# Engineering a nanobody against the phosphocarrier protein HPr

HPr is a small phosphocarrier protein of the sugar phosphotransferase system, and this one comes from Halobacteria. The site considered here spans two helical segments, a strand and a loop.

Target sequence: MERTVTVVPEDGLHARPASKFVETANKFDADVQLGRADEDDLVPAASMLAVTGLGVGHDESVRLVAEGDDAEAALDALEDILSTPEAKQ

Starting nanobody (VHH) sequence: QVQLVESGGGMVQPGGSLRLSCAASGFTFSEFAMSWVRRAPGKGPEWVSYINDNGSVKLYADSVKGRFTISRDNAKNTLYLQMNSLKPEDTALYYCAREINVDDPEDYWGQGTQVTVSS

This is the structural model for those sequences.
Amino acid sequence: MERTVTVVPEDGLHARPASKFVETANKFDADVQLGRADEDDLVPAASMLAVTGLGVGHDESVRLVAEGDDAEAALDALEDILSTPEAKQ
Amino acid sequence: QVQLVESGGGMVQPGGSLRLSCAASGFTFSEFAMSWVRRAPGKGPEWVSYINDNGSVKLYADSVKGRFTISRDNAKNTLYLQMNSLKPEDTALYYCAREINVDDPEDYWGQGTQVTVSS
């Protein structure tokens, strides 16, 4: 199961938005990976070091790929974080 | 004071094996996920492997899958990386790193241990 999401938080996938994204990914059983939309390489959503290492900024797009029984719920939660301005989270 | 001390690096020939260790102190090791990160000459940091707090989840970069195995011993506050079938492109300074959670946002890295794979 796959989605492409534009990152709305002003800090991108750094600092608090990245921390919230990674924490949320760890709440699900699904195996969630992400990568920059223009690249093939994927990293695990469960690792803060892997996620911030992508260097994704505000208004950039990512690919989310999830496998598992709760994959859809995981993607819904993660997309909501990425699509919501940091101040409203 | 959080401290992470890596050891076990060295020089090996291609196809060789090494086991890295990371001694953790100054925090409750069993409460944190951990990662190995490496920095090759002239390159930025590359995430290598992740293990959750109790060891039930282990993740690997595609470049090392099937060759590297991460493990931890929470009774000894020690993180491990078994590296088999080493290649010249694995040459790097390898760091043990504590993963951030919401209760402790600080990243902590050790000093690194050098792995050199050369003929």

All structures and effects described here come from structure prediction, with no binding measured. Residues are numbered sequentially along each chain, rather than by an antibody scheme. Every replacement is in the nanobody, and each round is built on and compared with the best design so far.

## Round 1: A33H + D107I

Ala33 in CDR1 becomes histidine, and Asp107 in CDR3 becomes isoleucine. Neither has assignable contacts, since the starting nanobody cannot be placed reliably on HPr.

The pair gives a large predicted gain and is carried forward. His33 hydrogen-bonds to target Asn26, while Ile107 rests against target Met48 and Leu49. Nonpolar isoleucine plausibly suits those neighbours better than a carboxylate, although the credit cannot be divided between the replacements.

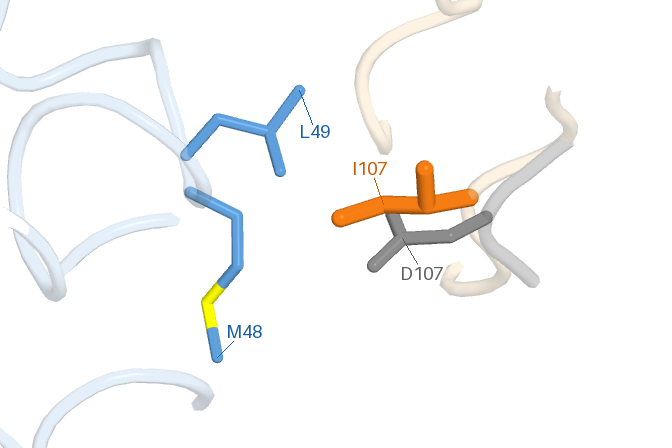
D107I near target Met48 and Leu49, with the old binder overlaid on the new pose (old side chain gray, new orange, target residues blue). Throughout, dashed lines are the polar contacts of just the one model drawn; only those that persist from model to model count as bonds in the text.

## Round 2: S35R

Ser35 in CDR1, which only grazes target Ser47 and Leu49, becomes arginine. A large predicted loss follows, and serine stays. No reliable pose emerges, suggesting too little room for a long, charged side chain.

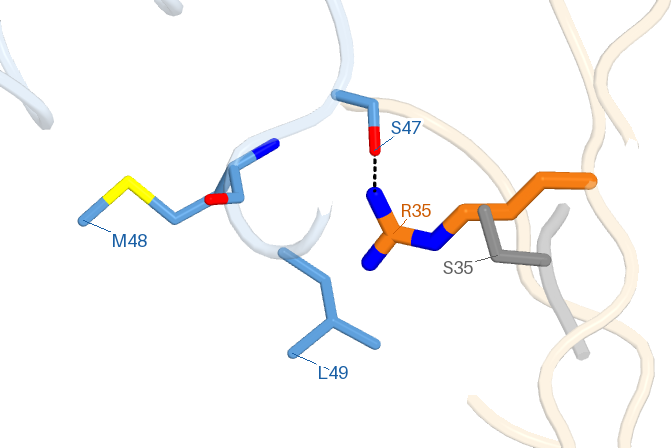
S35R beside target Ser47, Met48 and Leu49.

## Round 3: E99M

Methionine replaces Glu99 in CDR3, which touches target Leu49 and hydrogen-bonds to target Ser47 and the Met48 backbone. This is predicted to diminish binding sharply, so glutamate remains. The binding orientation becomes uncertain, probably because methionine cannot reproduce the carboxylate's hydrogen bonds.

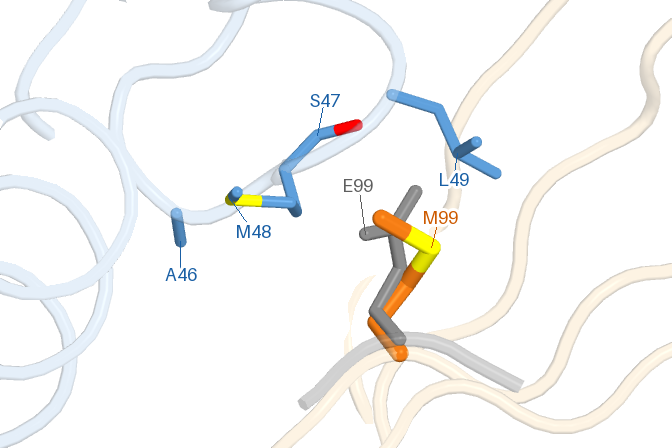
E99M overlaid on the earlier pose, with target Ala46 through Leu49.

## Round 4: I107Y

Ile107, lying against target Met48 and Leu49, becomes tyrosine. The variant underperforms in silico and is dropped. Tyr107 retains only Met48, while binder Pro45 picks up Leu49 and CDR3 contacts with target Asn26 rearrange. A compact aliphatic group seems to fit this patch better than a phenol ring.

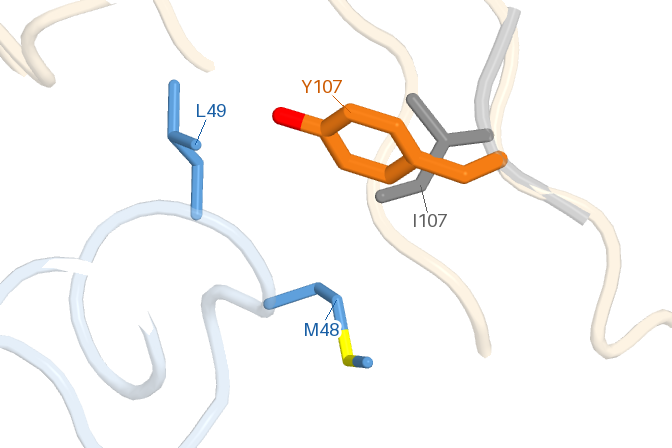
I107Y beside target Met48 and Leu49.

## Round 5: L59V

Leu59 in CDR2, which contacts target Gln33 and Pro44, is shortened to valine. The replacement is predicted to boost binding and is kept. Val59 has the same partners, so the contacts do not explain the gain. Its smaller, less flexible side chain may settle more easily.

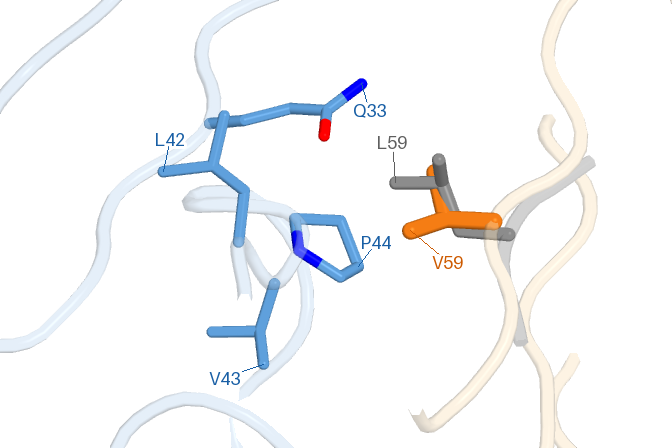
L59V with target Gln33 and Leu42 through Pro44.

## Round 6: V57L + E99I

Leucine replaces CDR2 Val57, which touches target Asp31, and isoleucine replaces Glu99, the hydrogen-bond partner of target Ser47 and Met48. The predicted loss is large, and neither is kept. The complex has no dependable pose. Losing the carboxylate could suffice, as in round 3, leaving the effect of Leu57 unknown.

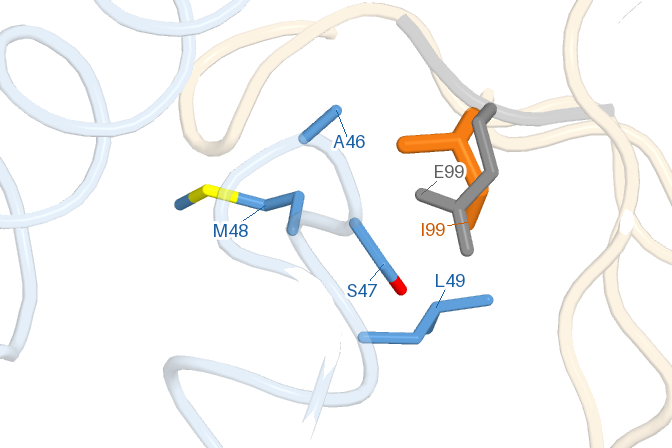
E99I overlaid on the earlier pose, with target Ala46 through Leu49.

## Round 7: Y50P + E99L

Tyr50 in CDR2, covering target Pro44, Ala46 and Ser47, becomes proline, while Glu99, bonded to target Ser47 and Met48, becomes leucine. This pair underperforms severely in silico and is discarded. The nanobody cannot be placed confidently. The missing carboxylate is again a likely cause, and proline may also distort the binder's strand.

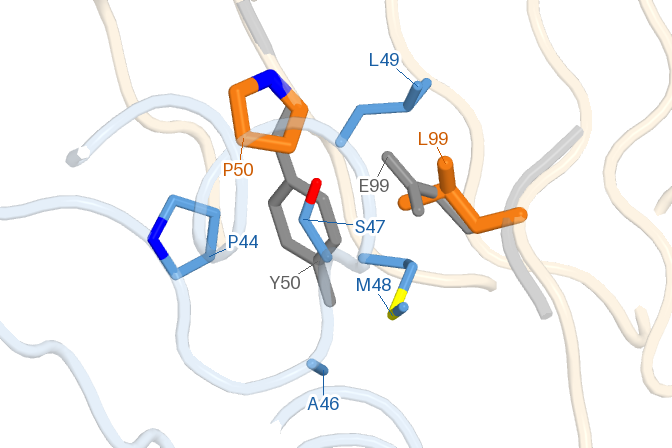
Y50P + E99L overlaid on the earlier pose, with target Pro44 and Ala46 through Leu49.

## Round 8: H33Y + V102Y

Tyrosines replace His33, hydrogen-bonded to target Asn26, and CDR3 Val102, which meets target Asn26 and Lys27. The result is a predicted loss, so both revert. Tyr33 touches target Ala46 instead, and Tyr102 keeps only Lys27. Their separation from Asn26 may be responsible, though neither replacement is tested alone.

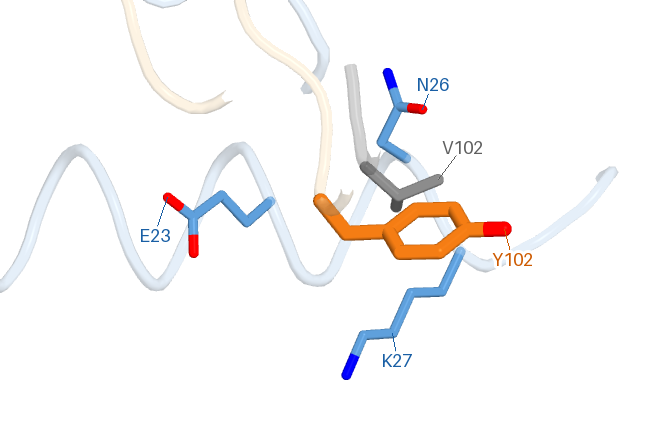
V102Y with target Glu23, Asn26 and Lys27.

## Round 9: I100P

Ile100 in CDR3, contacting target Val22 and Met48, becomes proline. This is predicted to diminish binding, and isoleucine stays. Pro100 loses Val22, and binder Val102 trades target Asn26 for Glu23. Proline's constrained ring probably reaches less far and reshapes the loop.

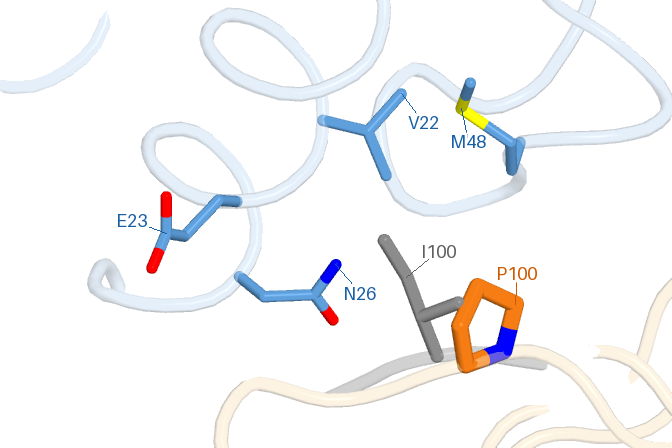
I100P with target Val22, Glu23, Asn26 and Met48.

## Round 10: S35L

Leucine replaces Ser35, which lightly brushes target Ser47 and Leu49. A large predicted loss rules it out. Leu35 reaches target Leu49, but binder Trp47 and Glu99 lose that residue, and binder Tyr50 loses target Ala46. The added bulk apparently makes its own contact by displacing others.

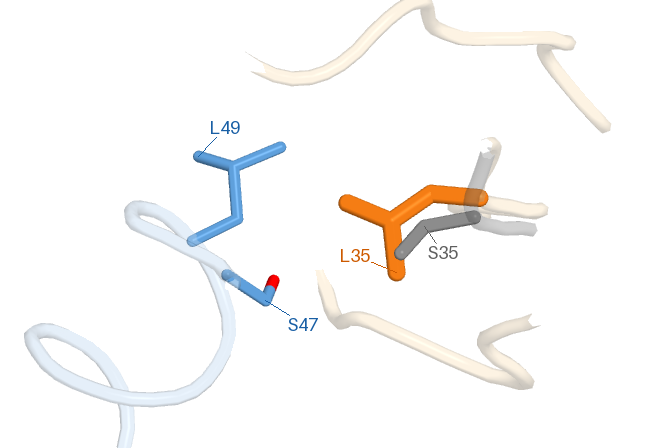
S35L beside target Ser47 and Leu49.

## Round 11: V102I

Val102, against target Asn26 and Lys27, is lengthened to isoleucine. Predicted binding is essentially unchanged, so valine stays. Ile102 meets the same residues, suggesting that the extra carbon is tolerated but adds little.

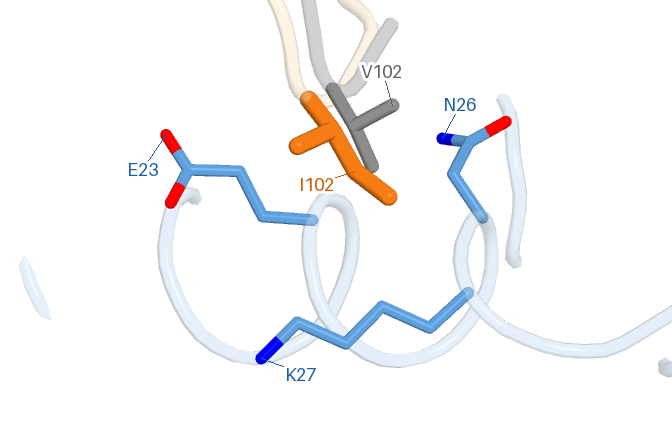
V102I with target Glu23, Asn26 and Lys27.

## Round 12: S35F

Ser35, just within reach of target Ser47 and Leu49, becomes phenylalanine. The variant underperforms greatly in silico and is set aside. It has no trustworthy pose, consistent with a rigid ring crowding a tight space.

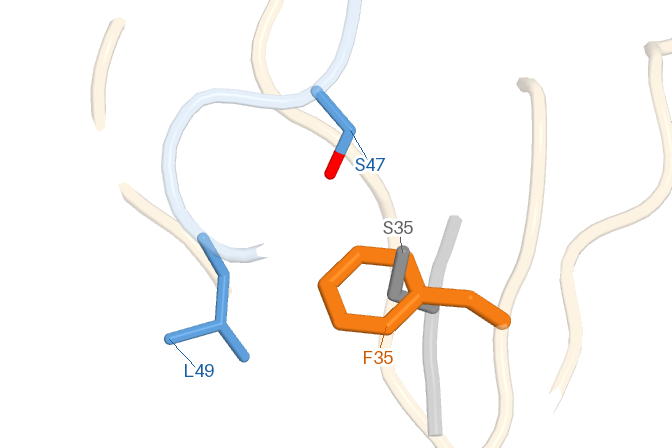
S35F beside target Ser47 and Leu49.

## Round 13: Y50W

Tryptophan replaces Tyr50, which lies over target Pro44, Ala46 and Ser47. The variant outperforms the best design so far in silico and takes its place. Trp50 keeps Pro44 and Ser47 but gives up Ala46, while binder Ile100 gains target Glu23. The broader indole may cover the proline ring more effectively.

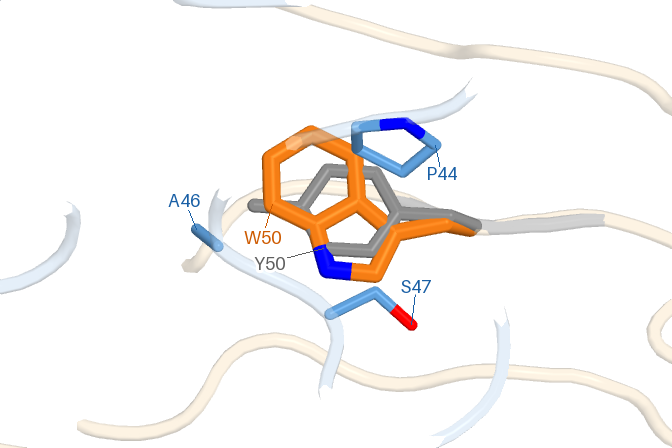
Y50W with target Pro44, Ala46 and Ser47.

## Round 14: V57H + V59N

Val57, touching target Asp31, becomes histidine, and Val59, touching target Gln33 and Pro44, becomes asparagine. Together they bring a predicted loss, and both valines stay.

The partners persist, and Asn59 even hydrogen-bonds to Gln33. Elsewhere, binder Ile100 trades target Glu23 for Met48, and binder Val102 loses target Asn26. The new bond may not repay the cost of stripping water from polar side chains.

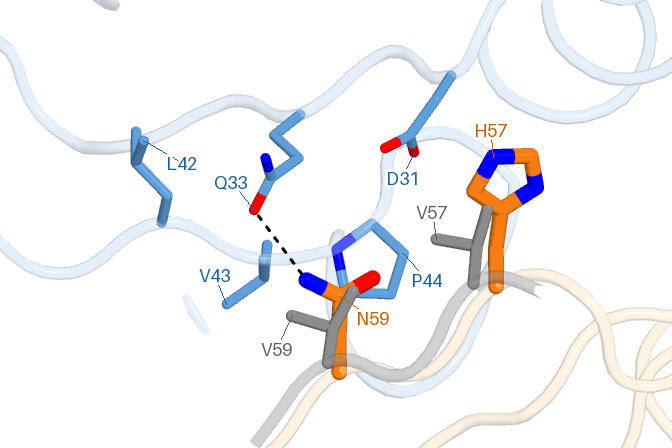
V57H + V59N with target Asp31, Gln33 and Leu42 through Pro44.

## Round 15: S35E + I107Y

Glutamate replaces Ser35, which skims target Ser47 and Leu49, and tyrosine replaces Ile107, which contacts target Met48 and Leu49. The pair is predicted to diminish binding greatly and is rejected.

Glu35 hydrogen-bonds to target Ser47, while binder Glu99 loses that bond, and Tyr107 only grazes Leu49. Competition between neighbouring carboxylates may compound the tyrosine penalty seen in round 4.

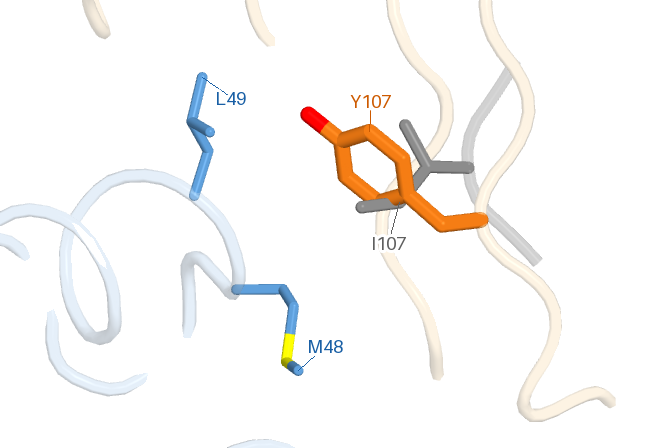
I107Y beside target Met48 and Leu49.

## Round 16: V59L + N101T

Val59, against target Gln33 and Pro44, returns to leucine, and CDR3 Asn101, brushing target Asn26, becomes threonine. The combination underperforms in silico and is not kept. Leu59 retains both partners, Thr101 grazes target Glu23, and binder Ile100 shifts from target Glu23 to Met48. Undoing round 5 probably contributes, while threonine's share is unresolved.

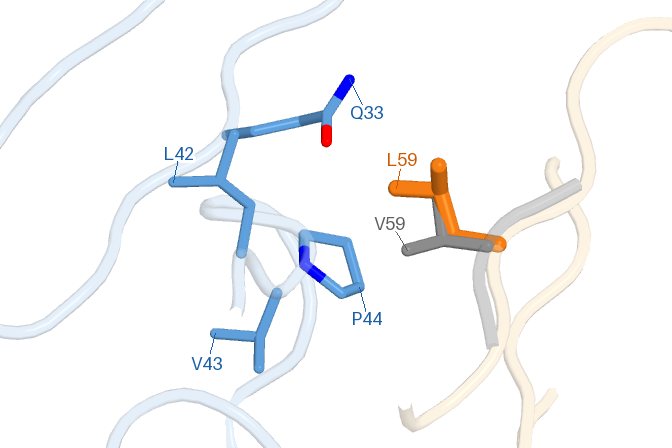
V59L with target Gln33 and Leu42 through Pro44.

## Round 17: H33V

His33, the hydrogen-bond partner of target Asn26, becomes valine. The predicted loss is large, so histidine remains. Val33 scarcely reaches target Ala46, and binder Val102 also loses Asn26. This single replacement suggests that histidine's polar contact helps hold this side of the interface together.

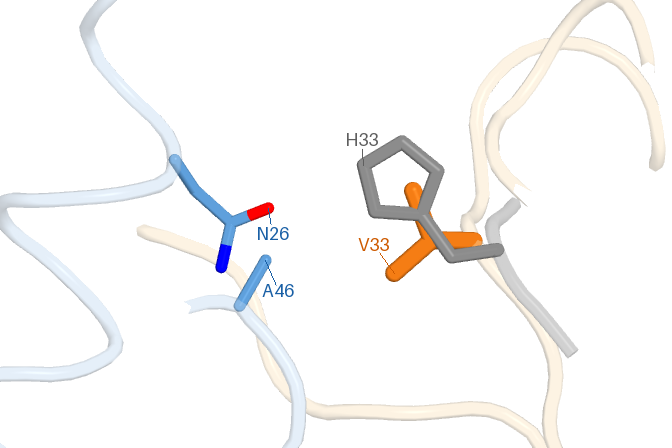
H33V with target Asn26 and Ala46.

## Round 18: I100L

Ile100, now contacting target Val22 and Glu23, becomes its isomer leucine. The two perform about equally in silico, and isoleucine is retained. Leu100 keeps both partners, although binder Ile107 loses target Leu49. Either branching pattern appears acceptable here.

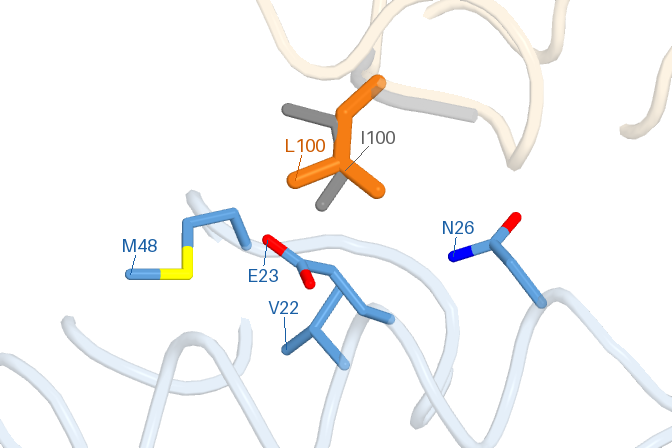
I100L with target Val22, Glu23, Asn26 and Met48.

## Round 19: W50L + E99D

Trp50, over target Pro44 and Ser47, becomes leucine, and Glu99, bonded to target Ser47 and Met48, becomes aspartate. A large predicted loss results, and neither is adopted.

Asp99 keeps those hydrogen bonds and adds one to the target's Leu49 backbone, but Leu50 loses Ser47. Binder His33, Val37 and Trp47 lose target Asn26, Leu49 and Pro44, respectively. Binder Lys65 gains a salt bridge to target Asp41, while binder Asp62 nears the like-charged target Glu39. The smaller side chains may shift the whole nanobody, though neither can be blamed alone.

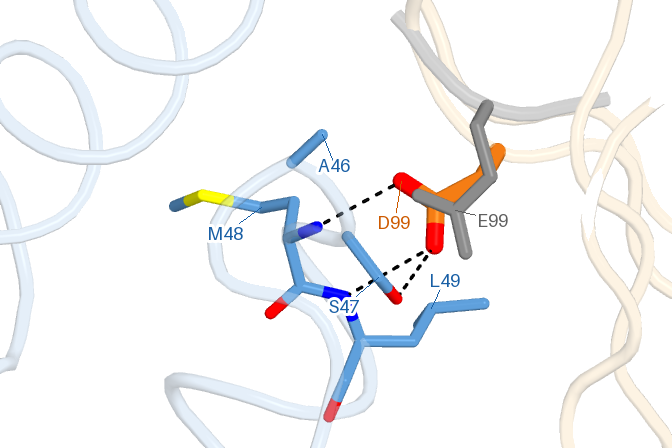
E99D with target Ala46 through Leu49.

## The resulting design and what HPr favors

The best design overall carries A33H + Y50W + L59V + D107I. It shows a large predicted gain over the start and has a confidently modelled interface.

Final sequence: QVQLVESGGGMVQPGGSLRLSCAASGFTFSEFHMSWVRRAPGKGPEWVSWINDNGSVKVYADSVKGRFTISRDNAKNTLYLQMNSLKPEDTALYYCAREINVDDPEIYWGQGTQVTVSS

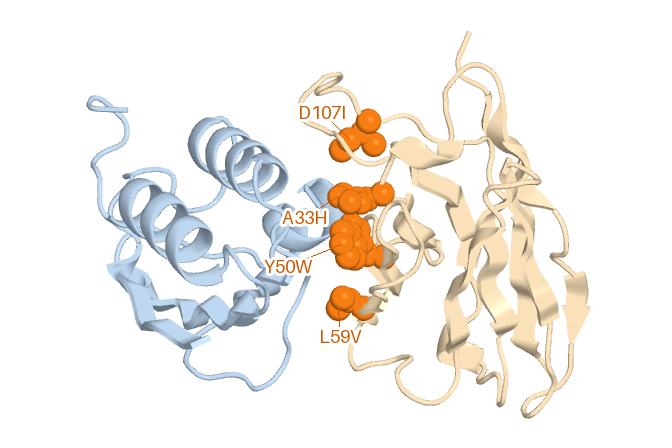
The final complex, with HPr pale blue, the nanobody pale orange and side chains that differ from the start as orange spheres.

The predictions favor two polar anchors on the binder: Glu99 for target Ser47 and the Met48 backbone, and His33 for target Asn26. They also favor a nonpolar surround for target Leu49, supplied by binder Ile107 and framework Val37, Trp47 and Trp109. Over target Pro44, the preferred binder residues are a broad aromatic, Trp50, and a compact aliphatic, Val59.

Along the target helix from Val22 to Lys27, binder position 100 accepts isoleucine or leucine, and 102 accepts valine or isoleucine. Binder position 35 is best left as a small serine. The predictions argue against bulk there, nonpolar residues at 99, valine at 33, proline at 100 and tyrosine at 107, and against any new contact that comes at the expense of the anchors.